# Reshaping a nanobody against a DUF1830 protein

The target is a DUF1830 domain-containing protein from Pleurocapsales: MPLNEQVVIDQTVNNMLCYYVNSTSKTQLIQVTDDLKVYWKKIVFPQQRILFEAVPEFKLEIQNNQPENIRVTKTILCQKLKVN

The starting binder is a nanobody: QVQLVQSGGGLVQAGGSLRLSCAASVRLSSIAIMGWYRQAPGKQRELVADIFSDGNTNYADSGKGRFTISRDNAKNTVYLQMNRLKPEDTAVYYCHADFASIRIDDAWGQGTQVTVSS

Residues are numbered sequentially along each chain. The nanobody's CDRs meet a target strand around R49, I50 and L51, while its framework rests against target F45 and Q48. Every structure and outcome here is a computer prediction, not a measurement. Each round modifies the incumbent, the best design so far.

## N58→D

What does N58→D do to affinity for the target? Lowers it sharply, the prediction says. In CDR2, N58 lies against target R49. Aspartate might seem a natural partner for arginine, yet no reliable pose emerges, leaving the loss unexplained.

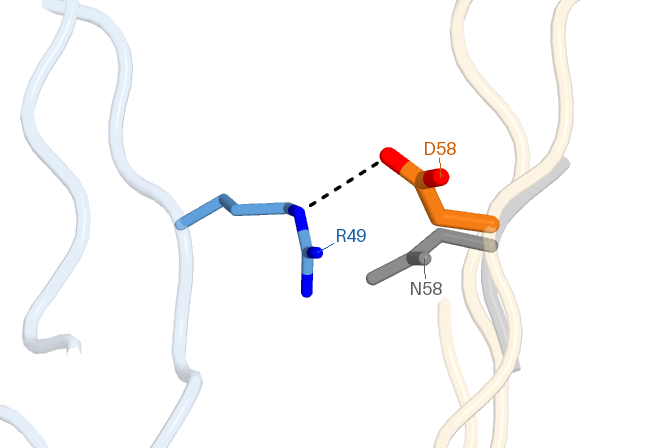
N58→D beside target R49, with the old side chain gray, the new one orange and the target blue. Here and below, any dashes link polar atoms that lie close in one sampled model; some don't hold up in repeat predictions, and the text doesn't count them.

## I33→Y and H96→F

After I33→Y and H96→F, how well does the nanobody bind? Probably far less well. CDR1's I33 sits on target I50 and L51, while CDR3's H96 grazes target Q48. The larger rings may crowd the interface, but the pose is too uncertain to tell.

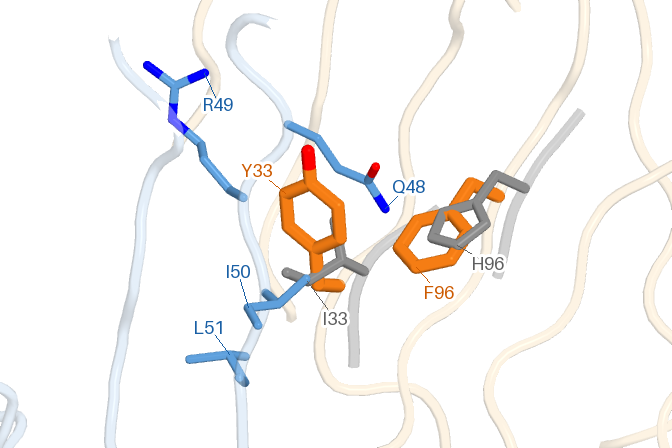
I33→Y and H96→F with target Q48, R49, I50 and L51.

## I102→M

Is I102→M bad news for binding? No, it is predicted to be good news. This CDR3 isoleucine only brushes target E53, whereas methionine reaches target V32, W40 and F58. A flexible, unbranched chain seems to suit that hydrophobic patch, and this design becomes the incumbent.

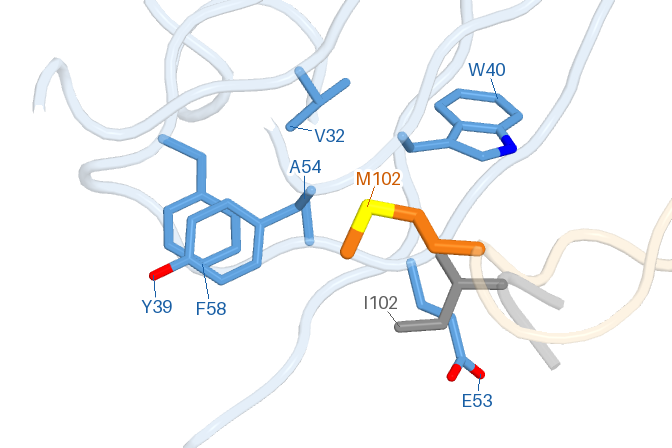
I102→M with target V32, W40, E53 and F58.

## F52→Y and R103→V

Are F52→Y and R103→V harmful or helpful? Very harmful, the model suggests. CDR2's F52 touches target Y19, R49 and L51, but tyrosine keeps only Y19. Binder D50 and N56 also lose their bonds to target R49. CDR3 position 103 has no stable contact either way, so the added hydroxyl is the likelier culprit.

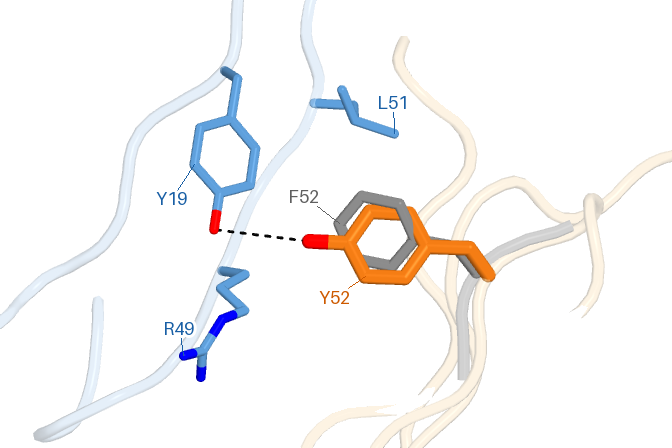
F52→Y with target Y19, R49 and L51.

## D50→E and F52→Q

Will the target be bound less tightly after D50→E and F52→Q? Yes, much less tightly, by prediction. The pair lengthens the CDR2 acid that forms a salt bridge with target R49 and removes the neighbouring aromatic ring. No dependable pose results, and either replacement could be responsible.

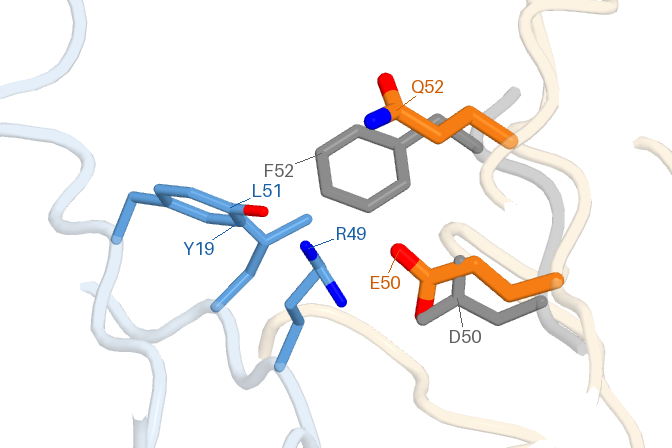
D50→E and F52→Q with target Y19, R49 and L51.

## N56→Q and D98→N

What do N56→Q and D98→N do to affinity? They raise it in the model. CDR2 position 56 gives up its hydrogen bond to target R49. In CDR3, N98 retains the hydrogen bond to target L51's backbone and adds contact with target I50, perhaps because a neutral amide is easier to bury. Both replacements carry forward.

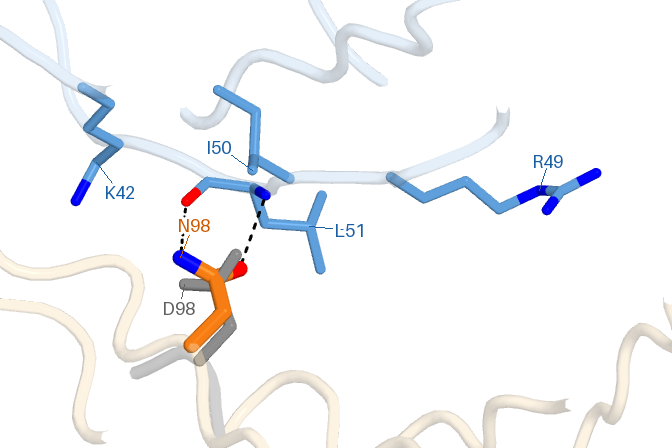
D98→N with target K42, I50 and L51.

## A100→R

After A100→R, how well does the nanobody bind? Probably about as well as before. CDR3 position 100 trades contact with target L51 for target L17 and a salt bridge to target E53, keeping its backbone bond to E53. The changes may cancel out, and alanine stays.

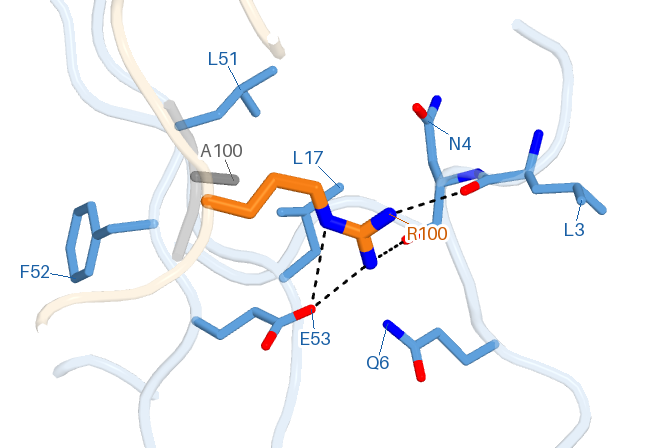
A100→R with target L17, L51 and E53.

## A32→T and N98→F

Are A32→T and N98→F bad news? Yes, the predicted loss is large. Phenylalanine spreads over target K42, I50 and L51 but cannot donate the amide's hydrogen bond. In CDR1, position 32 loosens from target L51, and I33 loses target I50 and L51. The ring may displace useful packing.

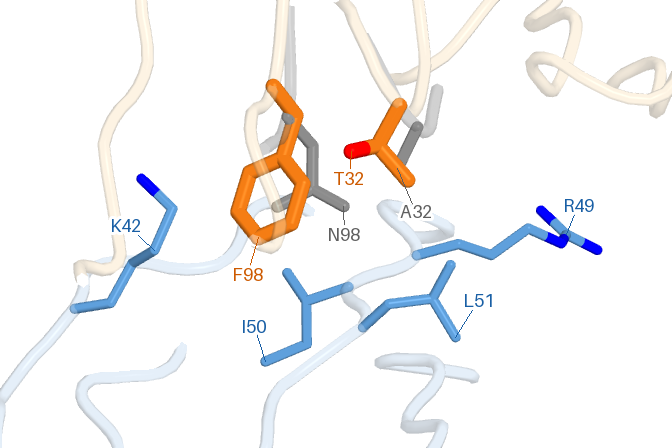
A32→T and N98→F with target K42, I50 and L51.

## S53→N

Is S53→N harmful or helpful? Neither, according to the model. This CDR2 position has no lasting target contact as serine or asparagine, which probably explains the indifference. The incumbent stands.

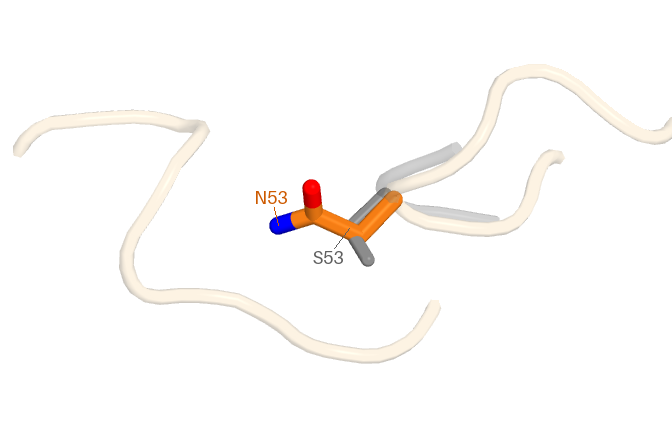
S53→N, with no target residue close enough to draw.

## N98→D and S101→R

Will the target be held less tightly after N98→D and S101→R? Yes, a weaker grip is predicted. Aspartate keeps the bond to target L51's backbone but loses target I50, and CDR3 position 101 still only skims target E53. Binder D50's salt bridge to target R49 also breaks, which may contribute.

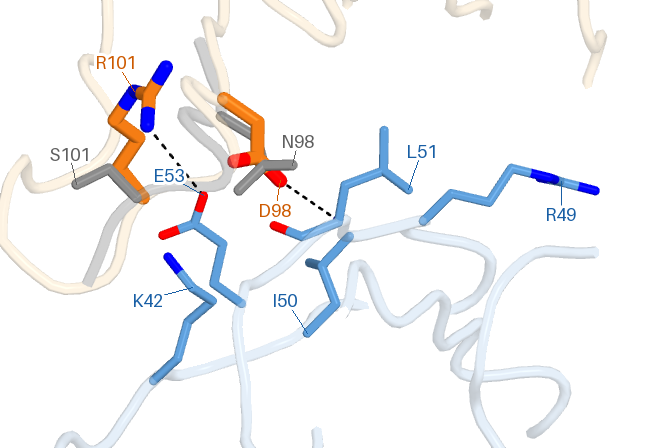
N98→D and S101→R with target I50, L51 and E53.

## N98→D and A100→V

What do N98→D and A100→V do to affinity? They lower the computed affinity. D98 turns from target I50 and L51 to a salt bridge with target K42. V100 touches target L17, F52 and E53 but lacks alanine's backbone bond to E53. The new contacts apparently cannot replace those backbone anchors.

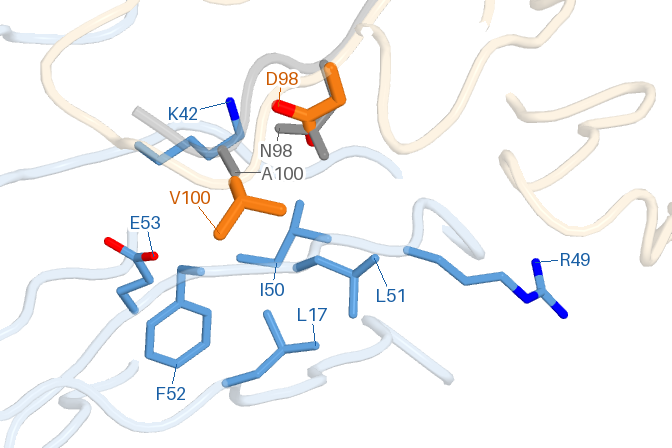
N98→D and A100→V with target L17, K42, L51 and E53.

## D54→S and I104→A

After D54→S and I104→A, how well does the nanobody bind? Probably better. CDR2 position 54 stays clear of the target. In CDR3, isoleucine has no stable contact, but alanine nestles against target W40 and K42, its backbone hydrogen-bonding to K42. Binder M102's backbone now bonds to target W40, and S101 takes over A100's backbone bond to target E53.

Less bulk may let the loop settle closer, though neither replacement is tested alone. Both join the incumbent.

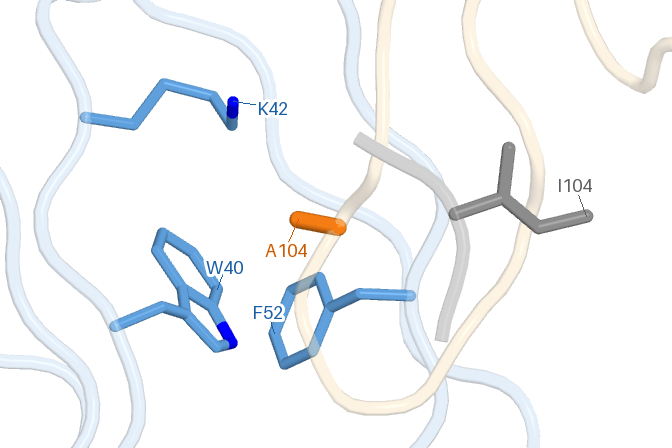
I104→A with target W40 and K42, the old binder overlaid on the new pose.

## F52→P and A100→T

Are F52→P and A100→T bad news? Yes, weaker binding is expected. Proline loses target Y19 and L51 and scarcely reaches target R49. Threonine keeps target L51 and adds target L17, seemingly too little to offset the missing ring.

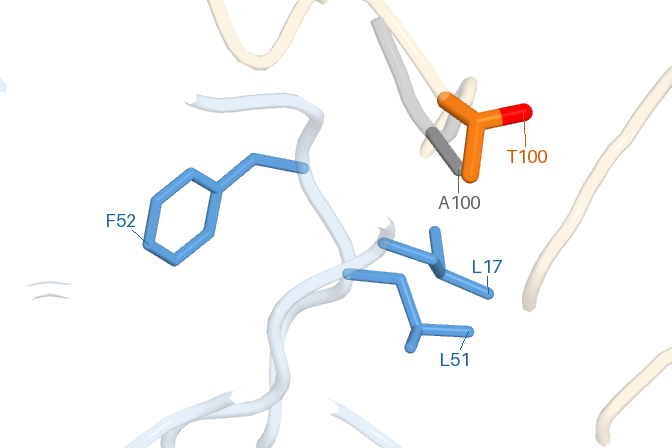
A100→T with target L17, L51 and F52.

## I33→A and A100→L

Are I33→A and A100→L harmful or helpful? Severely harmful, by prediction. I33 covers target R49, I50 and L51, while alanine just grazes L51, probably leaving a gap. Leucine adds target L17, F52 and E53, but binder D50's salt bridge disappears.

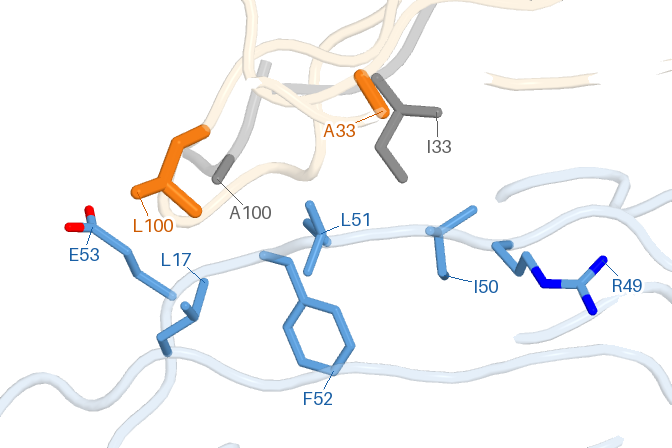
I33→A and A100→L with target L17, R49, I50 and L51.

## F52→L and M102→P

Will the target be bound less tightly after F52→L and M102→P? Yes, the model says so. Leucine keeps only target R49. Proline loses target F58 and, lacking a backbone NH, cannot donate a hydrogen bond. The bond to target W40 vanishes, as does binder S101's to target E53. Both sites plausibly contribute.

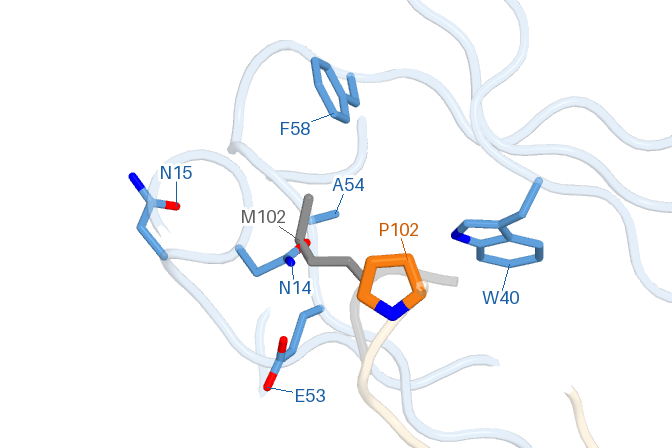
M102→P with target W40, E53 and F58.

## N98→L and S101→R

What do N98→L and S101→R do to affinity? They cut it steeply in the prediction. Leucine lies against target R49, I50 and L51 without asparagine's hydrogen bond, and R101 loses the backbone bond to target E53. Binder I33, F52 and A100 also shed contacts, suggesting a disturbed fit.

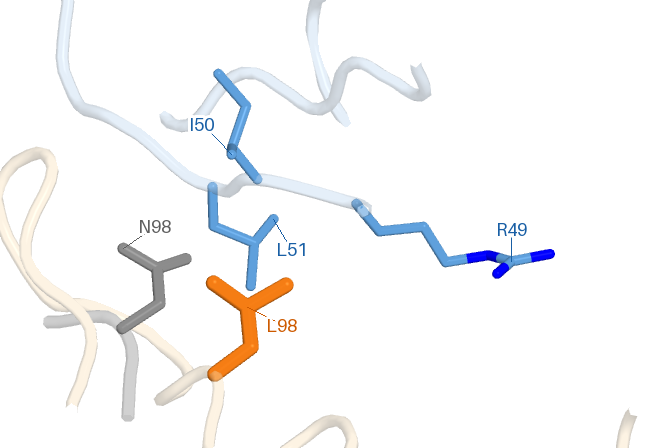
N98→L with target R49, I50 and L51.

## S101→R

After S101→R alone, how well does the nanobody bind? Probably less well. The backbone bond to target E53 survives, but no salt bridge forms, and binder A104 slips off target K42. The cause is unclear, though the steeper fall in the previous round suggests N98→L carries its own cost.

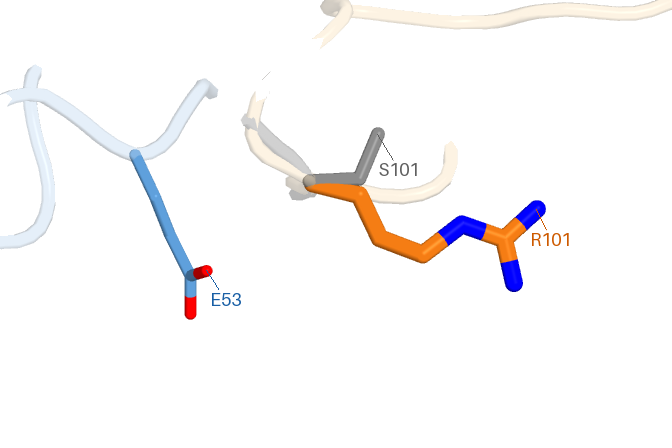
S101→R beside target E53.

## N58→F and N98→S

Are N58→F and N98→S bad news? Yes, very bad in the model. Position 58 still rests on target R49. Serine, perhaps too short, loses the bond to target L51's backbone, and binder A100 leaves L51 too.

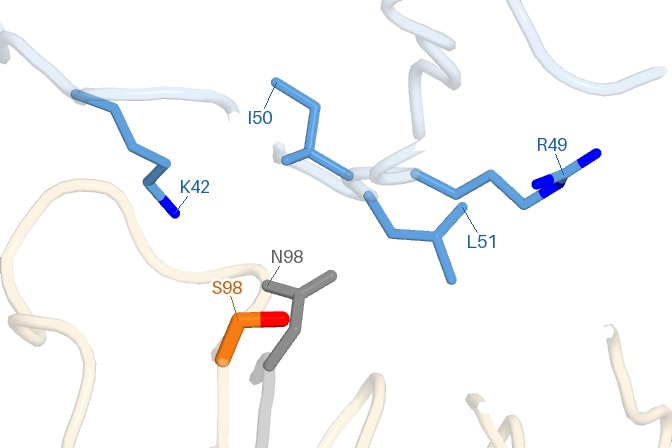
N98→S with target R49, I50 and L51.

## N58→R and D106→W

Are N58→R and D106→W harmful or helpful? Strongly harmful, the prediction says. R58 bonds to target Q47's backbone but brings positive charge close to target R49. In CDR3, tryptophan exchanges the salt bridge with target K42 for packing against target K42, V44 and I50. Both changes look electrostatically unfavourable.

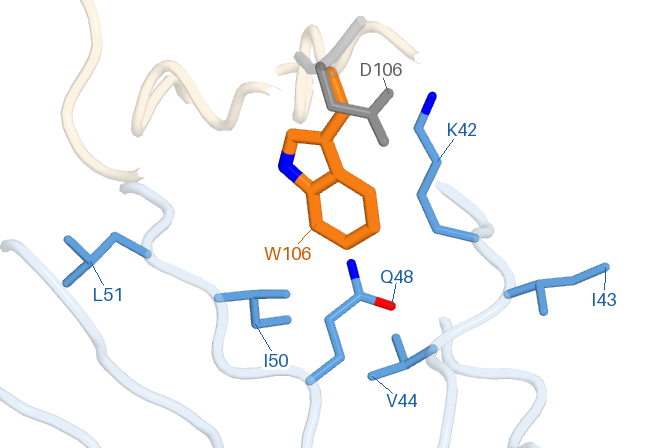
D106→W with target K42, V44 and I50.

## The resulting design

The best design combines D54→S, N56→Q, D98→N, I102→M and I104→A. Its modelled interface is confident, and it is predicted to bind far better than the start.

Its sequence is: QVQLVQSGGGLVQAGGSLRLSCAASVRLSSIAIMGWYRQAPGKQRELVADIFSSGQTNYADSGKGRFTISRDNAKNTVYLQMNRLKPEDTAVYYCHANFASMRADDAWGQGTQVTVSS

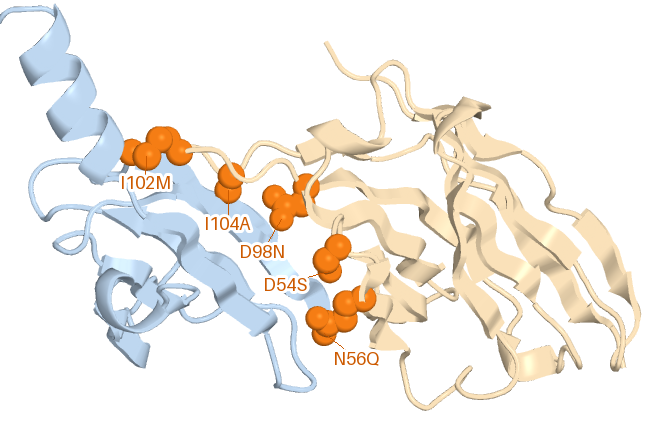
The final complex, with the target pale blue, the binder pale orange and changed side chains as orange spheres.

## What this target wants

Around target R49, I50 and L51, the predictions favour hydrophobic cover from binder I33 and F52, a short acid at 50, and neutral asparagines at 58 and 98, the latter bonding to the target's backbone. Binder framework residues Y37, Q44, R45, L47 and W108 support the interface throughout its other flank.

In CDR3, they favour flexible methionine at 102, small residues at 101 and 104, and aspartate at 106 facing target K42. This arrangement lets the loop's backbone bond to target W40, K42 and E53.

They disfavour either charge tried at 58, arginine at 101, and designs that give up the phenylalanine at 52 or the amide at 98, although much of this evidence comes from paired replacements. Extra bulk at 100 brings no predicted gain, and added packing seems a poor trade for an established hydrogen bond or salt bridge.